Shaping a minibinder against a Streptomyces polyketide cyclase/dehydrase

A leucine lies in the middle of a helical stretch of this polyketide cyclase/dehydrase from Streptomyces, with greasy side chains around it and arginines along one flank. A binder at this site meets oil and positive charge side by side.

The target sequence is: MTTTTVVVERRVAASPGRVWEAITDLPDLPRVLSGVQRVEVLTEGVFGVGTRWRETRRMLGREATEEMTVTECEPPDRYVTSAASHGMRYVSELSLRADGPSGSVLRMAFSARPAHGRTPGPLARLLARLGARAVSRALAKDLDDIARAVESRY

The starting design, a minibinder of 69 residues, is: EEDIEDFVGFEILKHGAFDSVDELEEFIYELAKSLVKSESSRKALTKHIKKVVKKFAKKNGIDLTFDDD

In silico complex, binder last:
């Protein structure tokens, strides 16, 4: 099994409902997430299963765009997205739980696996760890950005 | 420095599998080529990225050697 899995959590000083509204307001994400340059929502209607968007991030002067699809959605607690690129399948789960009367814990679990299910060799497994480290830091930054945006609205 | 390491990590993850060290080496050069235009800068960046990858491999108990080392 060659799945890369990363989990990060962040306490947020806002209710799960307020955090949920922030993380599902897709057109506002470029303002909230410092790593996101643009979001193009491809579907109409309320955020839910089947919602699709393109998300463009910039790093070292290069832009990369991924198309995200919501595959599971349990408002206001949780959603799962998937994306595919270059023979890899990515799955992200965003979830919320209450932490006291006005706090939340925001959790993101990210996984990446080969679309074809081939078992990578030792080199590929090693390099996947480097990728996982990079993803973990990017996700932690995203969660920090979300917390700041939601907490500063007061 | 952390930006380059993170960028390399993301690009490796997006590429998926590498069948050989030669394939990884070619990938690293193409990555450098996409970031800088002059050949001398491409060679310098390639060497830097190789160093980052080798350092990471060594931390994980693997002694990685590229052909032009």
């Amino acid at each position: 099994m060659t799945t890369t899995t990363v989990v990060v959590e962040r306490r947020v000083a806002a209710s799960p409902g307020r955090v949920w509204e922030a993380i599902t307001d897709l057109p506002d994400l470029p303002r909230v997430l410092s790593g996101v340059q643009r979001v193009e929502v491809l579907t109409e209607g309320v955020f839910g299963v089947g919602t699709r968007w393109r998300e463009t991030r910039r790093m070292l002067g290069r832009e990369a765009t991924e198309e995200m699809t919501v595959t599971e959605c349990e408002p206001p607690d949780r959603y799962v997205t998937s994306a595919a690129s270059h023979g890899m399948r990515y799955v992200s789960e965003l979830s919320l739980r209450a932490d006291g009367p006005s706090g939340s814990v925001l959790r993101m679990a990210f996984s990446a696996r080969p679309a074809h299910g081939r078992t990578p060799g030792p080199l590929a497994r090693l390099l996947a760890r480097l990728g996982a480290r990079a993803v973990s830091r990017a996700l932690a930054k995203d969660l920090d950005d979300i917390a700041r945006a939601v907490e500063s609205r007061y | 420095e952390e930006d380059i390491e993170d960028f390399v990590g993301f690009e490796i993850l997006k590429h998926g599998a590498f069948d050989s060290v030669d394939e990884l080496e070619e990938f690293i050069y193409e990555l450098a080529k996409s970031l800088v235009k002059s050949e001398s800068s491409r060679k310098a960046l390639t060497k830097h990225i190789k160093k980052v990858v080798k350092k990471f491999a060594k931390k994980n108990g693997i002694d990685l050697t590229f052909d032009d080392d």

All structures here are computed, and every effect on binding is a prediction drawn from them, with nothing measured.

That leucine is target L130, and its flanking arginines are R129, R133 and R137. The binder's first helix sets F7 against target M59, L60 and R62, and F10 against target M59, A134, V135 and A138, while its acidic residues pair with target R133 and R137. Its second helix reaches target R62, L123 and L127, and its third lays F56 across target L126, R129 and L130. Each trial mutates the current lead, initially this starting design, and is compared with it.

Were the binder to take on L13F, the predicted result would be weaker binding. Binder L13, in the first helix, rests against target F110 and A112. With phenylalanine there the complex cannot be modelled reliably, which suggests that the space is too tight for a rigid ring.

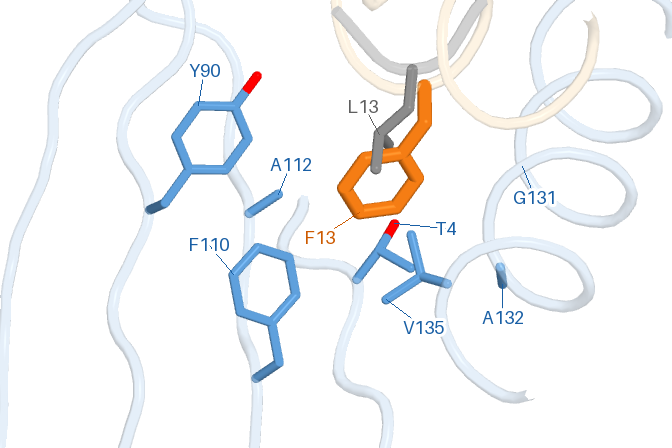
L13F is shown near target F110, A112 and V135, with the old side chain gray, the new one orange and target residues blue. In every panel, a dashed line is a polar contact in that particular model; some don't hold up in repeat predictions, and the text doesn't count them.

Relative to the current lead, F56R greatly weakens the predicted association. The aromatic ring covers target L126, R129 and L130, whereas the arginine variant has no dependable bound position. Putting a positive charge beside leucines and arginines probably costs both nonpolar contact and charge compatibility.

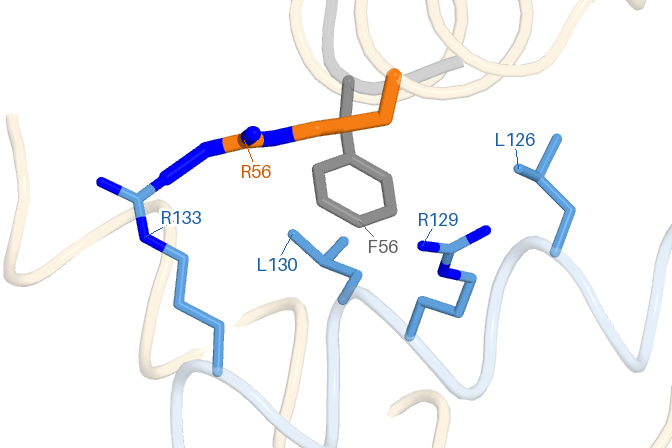
F56R is shown with target L126, R129, L130 and R133.

When S34E is introduced, predicted binding is essentially unchanged. In the second helix, the serine's hydrogen bond to target R62 becomes a glutamate salt bridge, while elsewhere binder K59 comes near the like-charged target R133. A new ion pair need not be a net gain, since both partners must give up some water to form it.

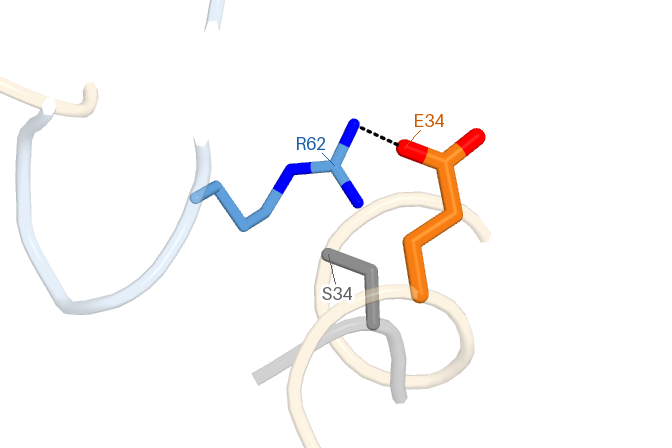
S34E is shown with target R62.

The pair F7L+F18P raises predicted affinity by a large margin and becomes the current lead. Binder L7 keeps the phenylalanine's contacts with target M59 and L60 but leaves R62, and P18, in the loop after the first helix, still meets target L127. Binder D3 now reaches target L60, I12 reaches L130, and E11 pairs with R62. The binder's E2 salt bridge, S34 hydrogen bond and L13 contact with target F110 disappear. A smaller side chain and a stiffer loop may let the helix seat better, but neither mutation can be credited alone.

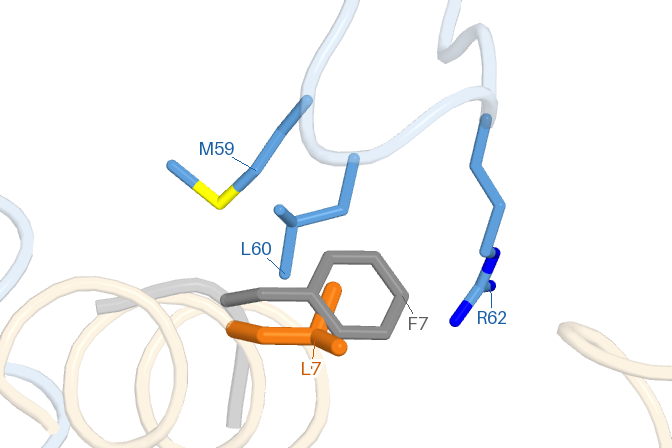
F7L is shown with target M59, L60 and R62.

With E11R, the binder would be expected to bind about as well as before. The salt bridge from the first helix to target R62 goes, and the arginine finds no lasting partner. Binder D6 slips off target M59 and A134, but new ion pairs, binder E2 with target R137 and D6 with R133, may compensate.

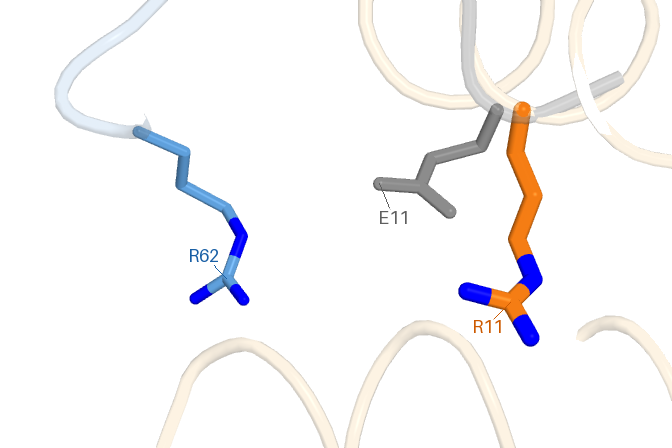
E11R is shown with target R62.

Compared with the current lead, F10L+L24F weakens the modelled association. Binder L10 retains target A134 and V135 but cannot reach M59 and A138 as the ring does. F24, in the second helix, meets target L127 just as leucine does, and binder I12 loses target L130. Thinner coverage at position 10 is a plausible cause, though the two mutations are not separated.

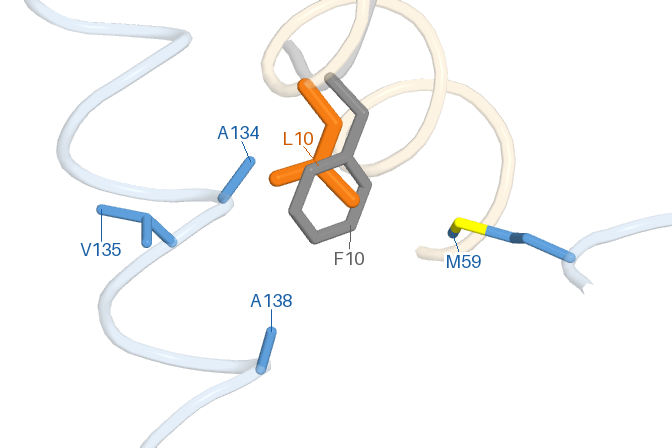
F10L is shown with target M59, A134, V135 and A138.

Introducing E11D leaves computed binding much the same. The shorter acid still pairs with target R62, and binder S34 regains its hydrogen bond to that arginine. Since glutamate, aspartate and arginine all fare alike at position 11, its salt bridge appears dispensable.

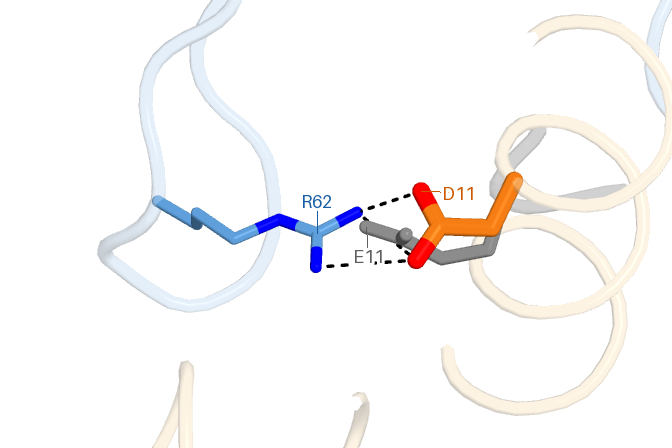
E11D is shown with target R62.

The mutation K59E raises predicted affinity and is carried into the current lead. In the third helix, binder K59 holds its positive charge near target R133, and glutamate turns that encounter into a salt bridge. Binder E2 also settles against target R137, and S34 bonds to target R62. Reversing the charge probably pays twice, by removing a repulsion and adding an attraction.

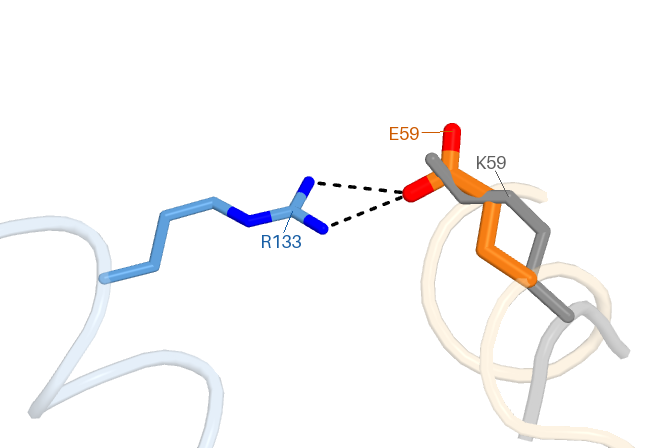
K59E is shown with target R133.

Should the binder acquire E59R+L64I, a loss of binding is predicted. Binder R59 again places positive charge beside target R133, and binder E5 loses its salt bridge to target R137. In the final loop, I64 sits more firmly against target L123 than leucine does. The paired change leaves the cause uncertain, but restored repulsion would agree with the previous trial.

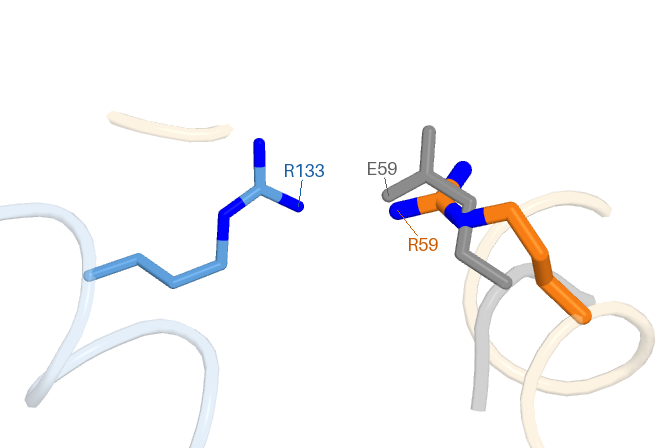
E59R is shown with target R133.

Against the current lead, F56N sharply weakens the predicted association. Here the ring spans target L126, R129, L130 and R133, while asparagine touches only L130, and binder V8 lets go of that leucine. As a neutral polar residue and a charged one both do badly, position 56 seems to need the broad nonpolar face of the ring.

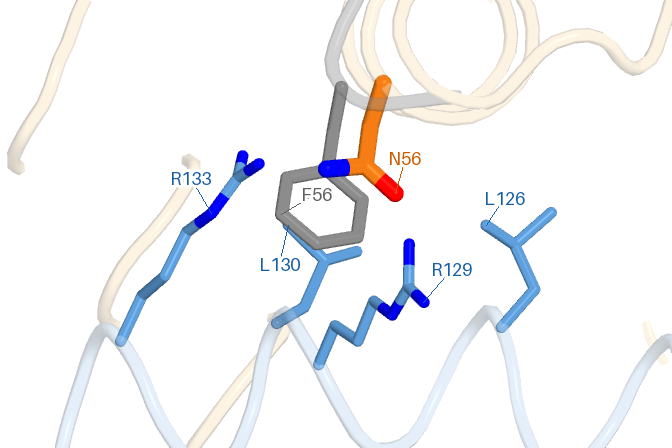
F56N is shown with target L126, R129, L130 and R133.

When A17K+V53W is introduced, predicted binding is greatly weakened. Binder A17 lies in a loop against target A124, and V53, in the third helix, just grazes target L127. The variant yields no trustworthy arrangement of the complex. Both replacements are much larger, so crowding at either position could be responsible.

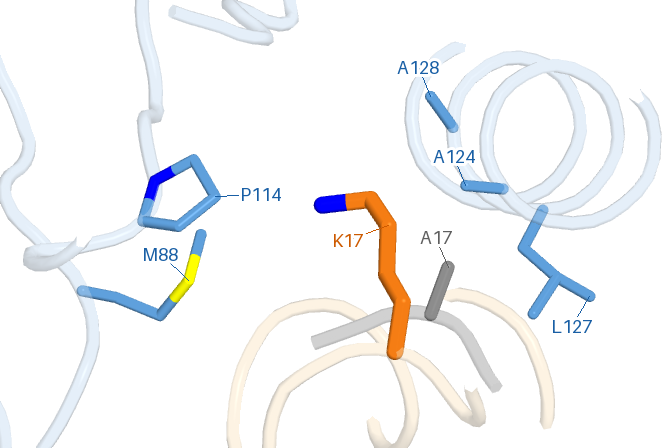
A17K is shown with target M88, A124, L127 and A128.

The mutation D6R lowers predicted affinity. Binder D6, in the first helix, touches target M59 and A134 and forms a salt bridge with R137. Arginine keeps only the M59 contact. Unlike the ion pair at position 11, this one seems to matter, although the added bulk may also contribute.

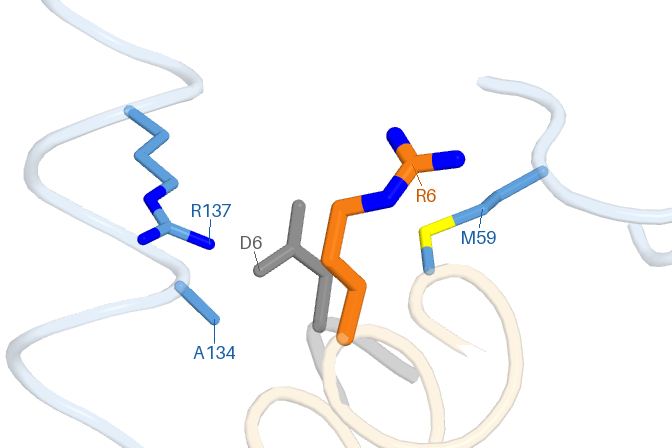
D6R is shown with target M59, A134 and R137.

Were the binder to carry D3Q+L24Y, a large loss of binding would be expected. Binder D3 lies against target L60 and L24 against target L127, and after the change no bound position is predicted with confidence. Tyrosine may bring unwelcome bulk and a hydroxyl to a greasy spot, but the loss of the acid could matter too.

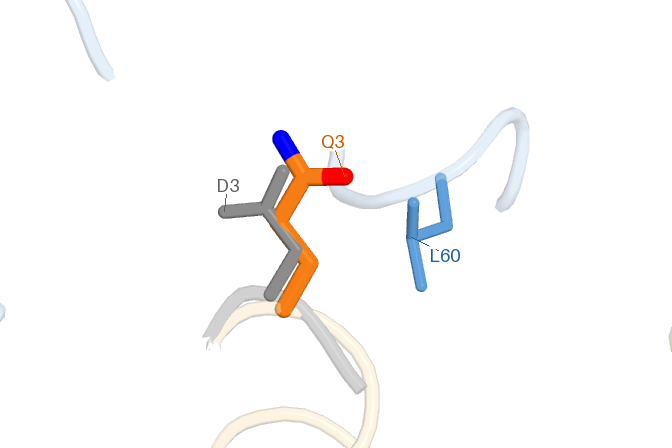
D3Q is shown with target L60.

Relative to the current lead, G9N weakens the computed association. Binder G9 lets the first helix skim past target L130, G131 and A134. Asparagine presses against G131 and A134, binder D6 and F10 both lose A134, and F10 shifts toward target R57, R58 and R62. The added side chain seems to act as a wedge between the helices.

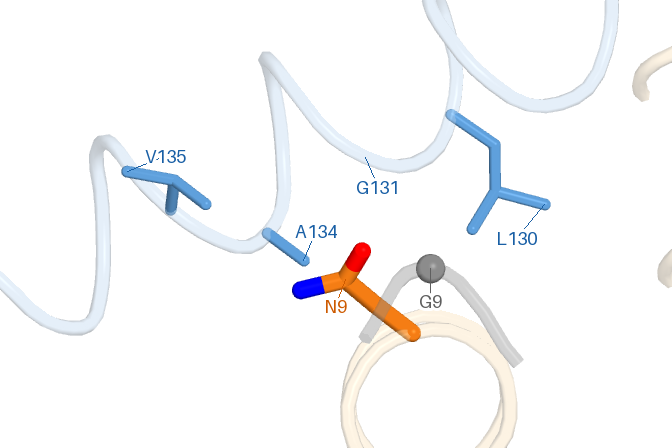
G9N is shown with target L130, G131, A134 and V135.

With E5L in place, predicted binding is weakened. Binder E5 touches target L130 while pairing with R133 and R137. Leucine lies against L130 and R133 but cannot form salt bridges, and binder F56 loses target R129 and R133. Binder E2 and D6 take up pairing with R133, apparently without making up the difference.

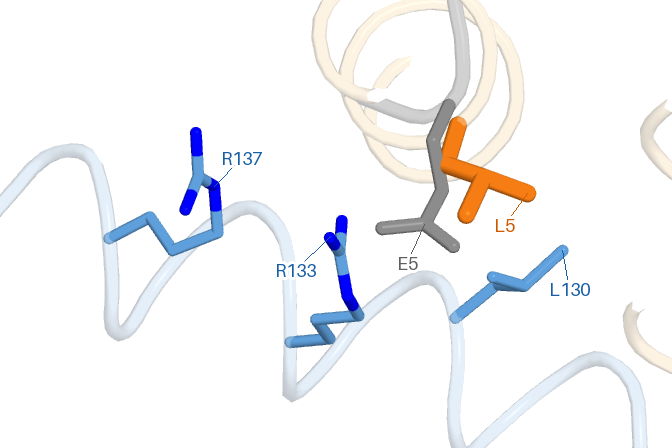
E5L is shown with target L130, R133 and R137.

The mutation E2N raises predicted affinity and joins the current lead. Near the start of the first helix, glutamate and asparagine both rest against target R137 without a salt bridge. The contacts do not explain the gain.

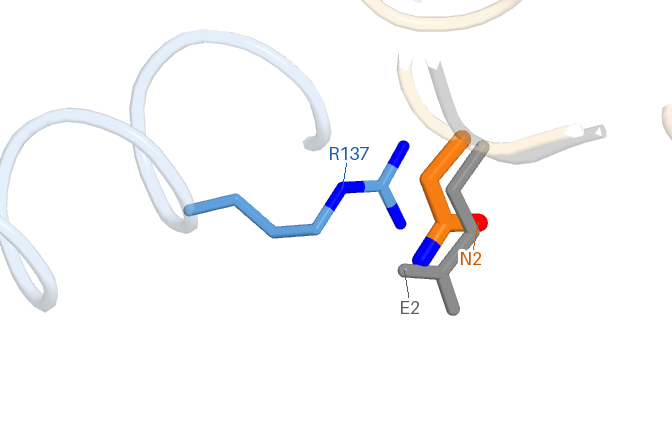
E2N is shown with target R137.

Were N2Q+H15Y added, the predicted result would be poorer binding. Binder Q2 still meets target R137, and Y15, at the far end of the first helix, meets target H86 as histidine does. The unchanged partners reveal neither the cause nor the mutation responsible.

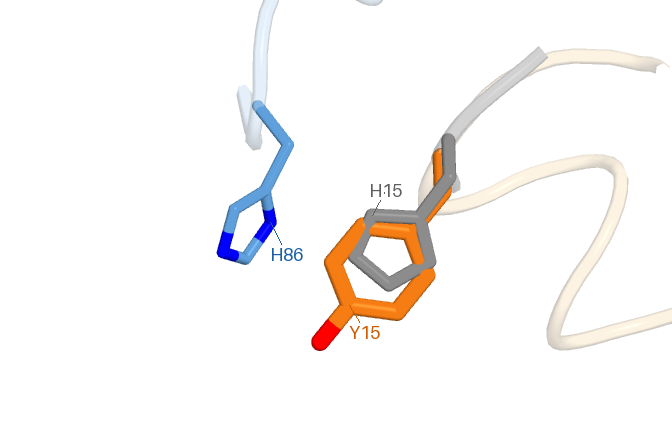
H15Y is shown with target H86.

Set against the current lead, S34K makes no real difference to the predicted association. The serine only brushes target R62, whereas lysine lies along it despite their like charges. With glutamate also neutral in effect earlier, binder position 34 appears indifferent to charge.

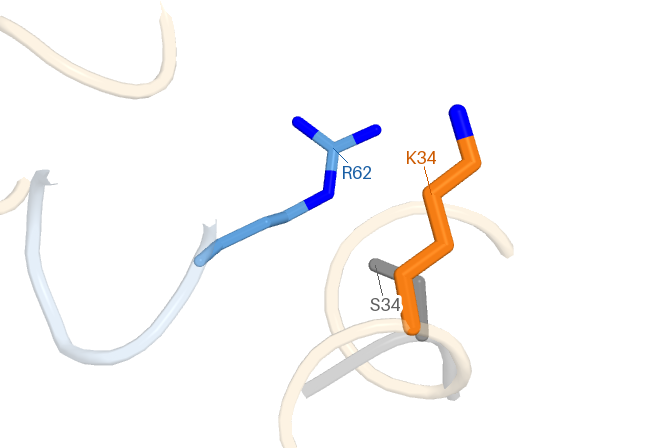
S34K is shown with target R62.

When D19Q+L35Y is introduced, modelled binding stays about level. Binder D19, in the loop, hardly reaches target L123 and A124, while glutamine touches target R118 and hydrogen bonds to the G121 backbone. Y35, in the second helix, adds target L60 to the leucine's contact with R62, and binder D6 loses target M59. These extra contacts bring no net benefit, so the pair is not kept.

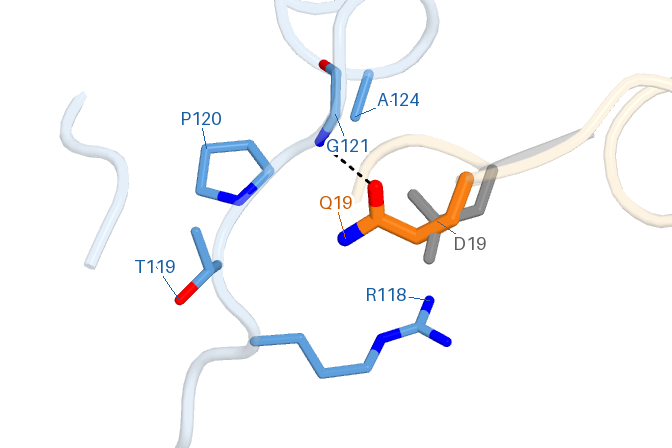
D19Q is shown with target R118, P120, G121 and A124.

The best design overall carries E2N+F7L+F18P+K59E. It has a confidently modelled interface and is predicted to bind far better than the start.

Its sequence is: ENDIEDLVGFEILKHGAPDSVDELEEFIYELAKSLVKSESSRKALTKHIKKVVKKFAKENGIDLTFDDD

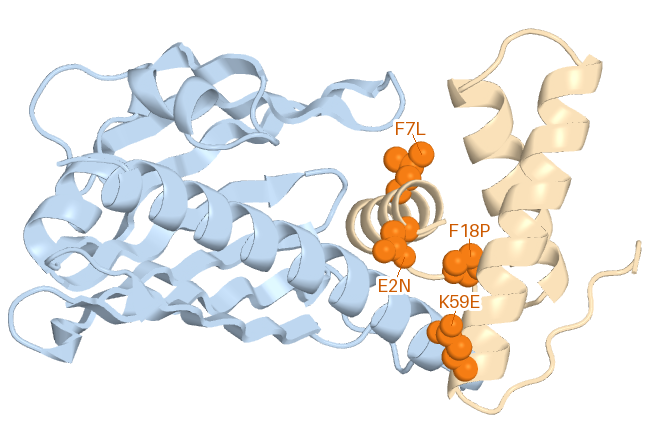
The final complex is shown with the target pale blue, the binder pale orange and the side chains that differ from the start as orange spheres.

The predictions favor a binder that covers the target's nonpolar surface with closely fitted side chains. Phenylalanine at binder position 56, over target L126 and L130, is the clearest requirement. Binder L7 and P18, supported only as a pair, meet target M59, L60 and L127, and F10 probably serves best as a ring spanning target M59 to A138. Glycine at position 9 and leucine at 13 suit the close approach to the target. Around this core, the predictions favor acids at binder positions 5, 6 and 59, facing target R133 and R137, and asparagine at position 2, while charge at 11 and 34, near target R62, matters little. They disfavor positive charge facing R133 and R137, polar replacements at 56, and extra bulk at 9 and 13. Enlarging positions 17, 24 or 53 also looks risky, although those changes appear only in pairs.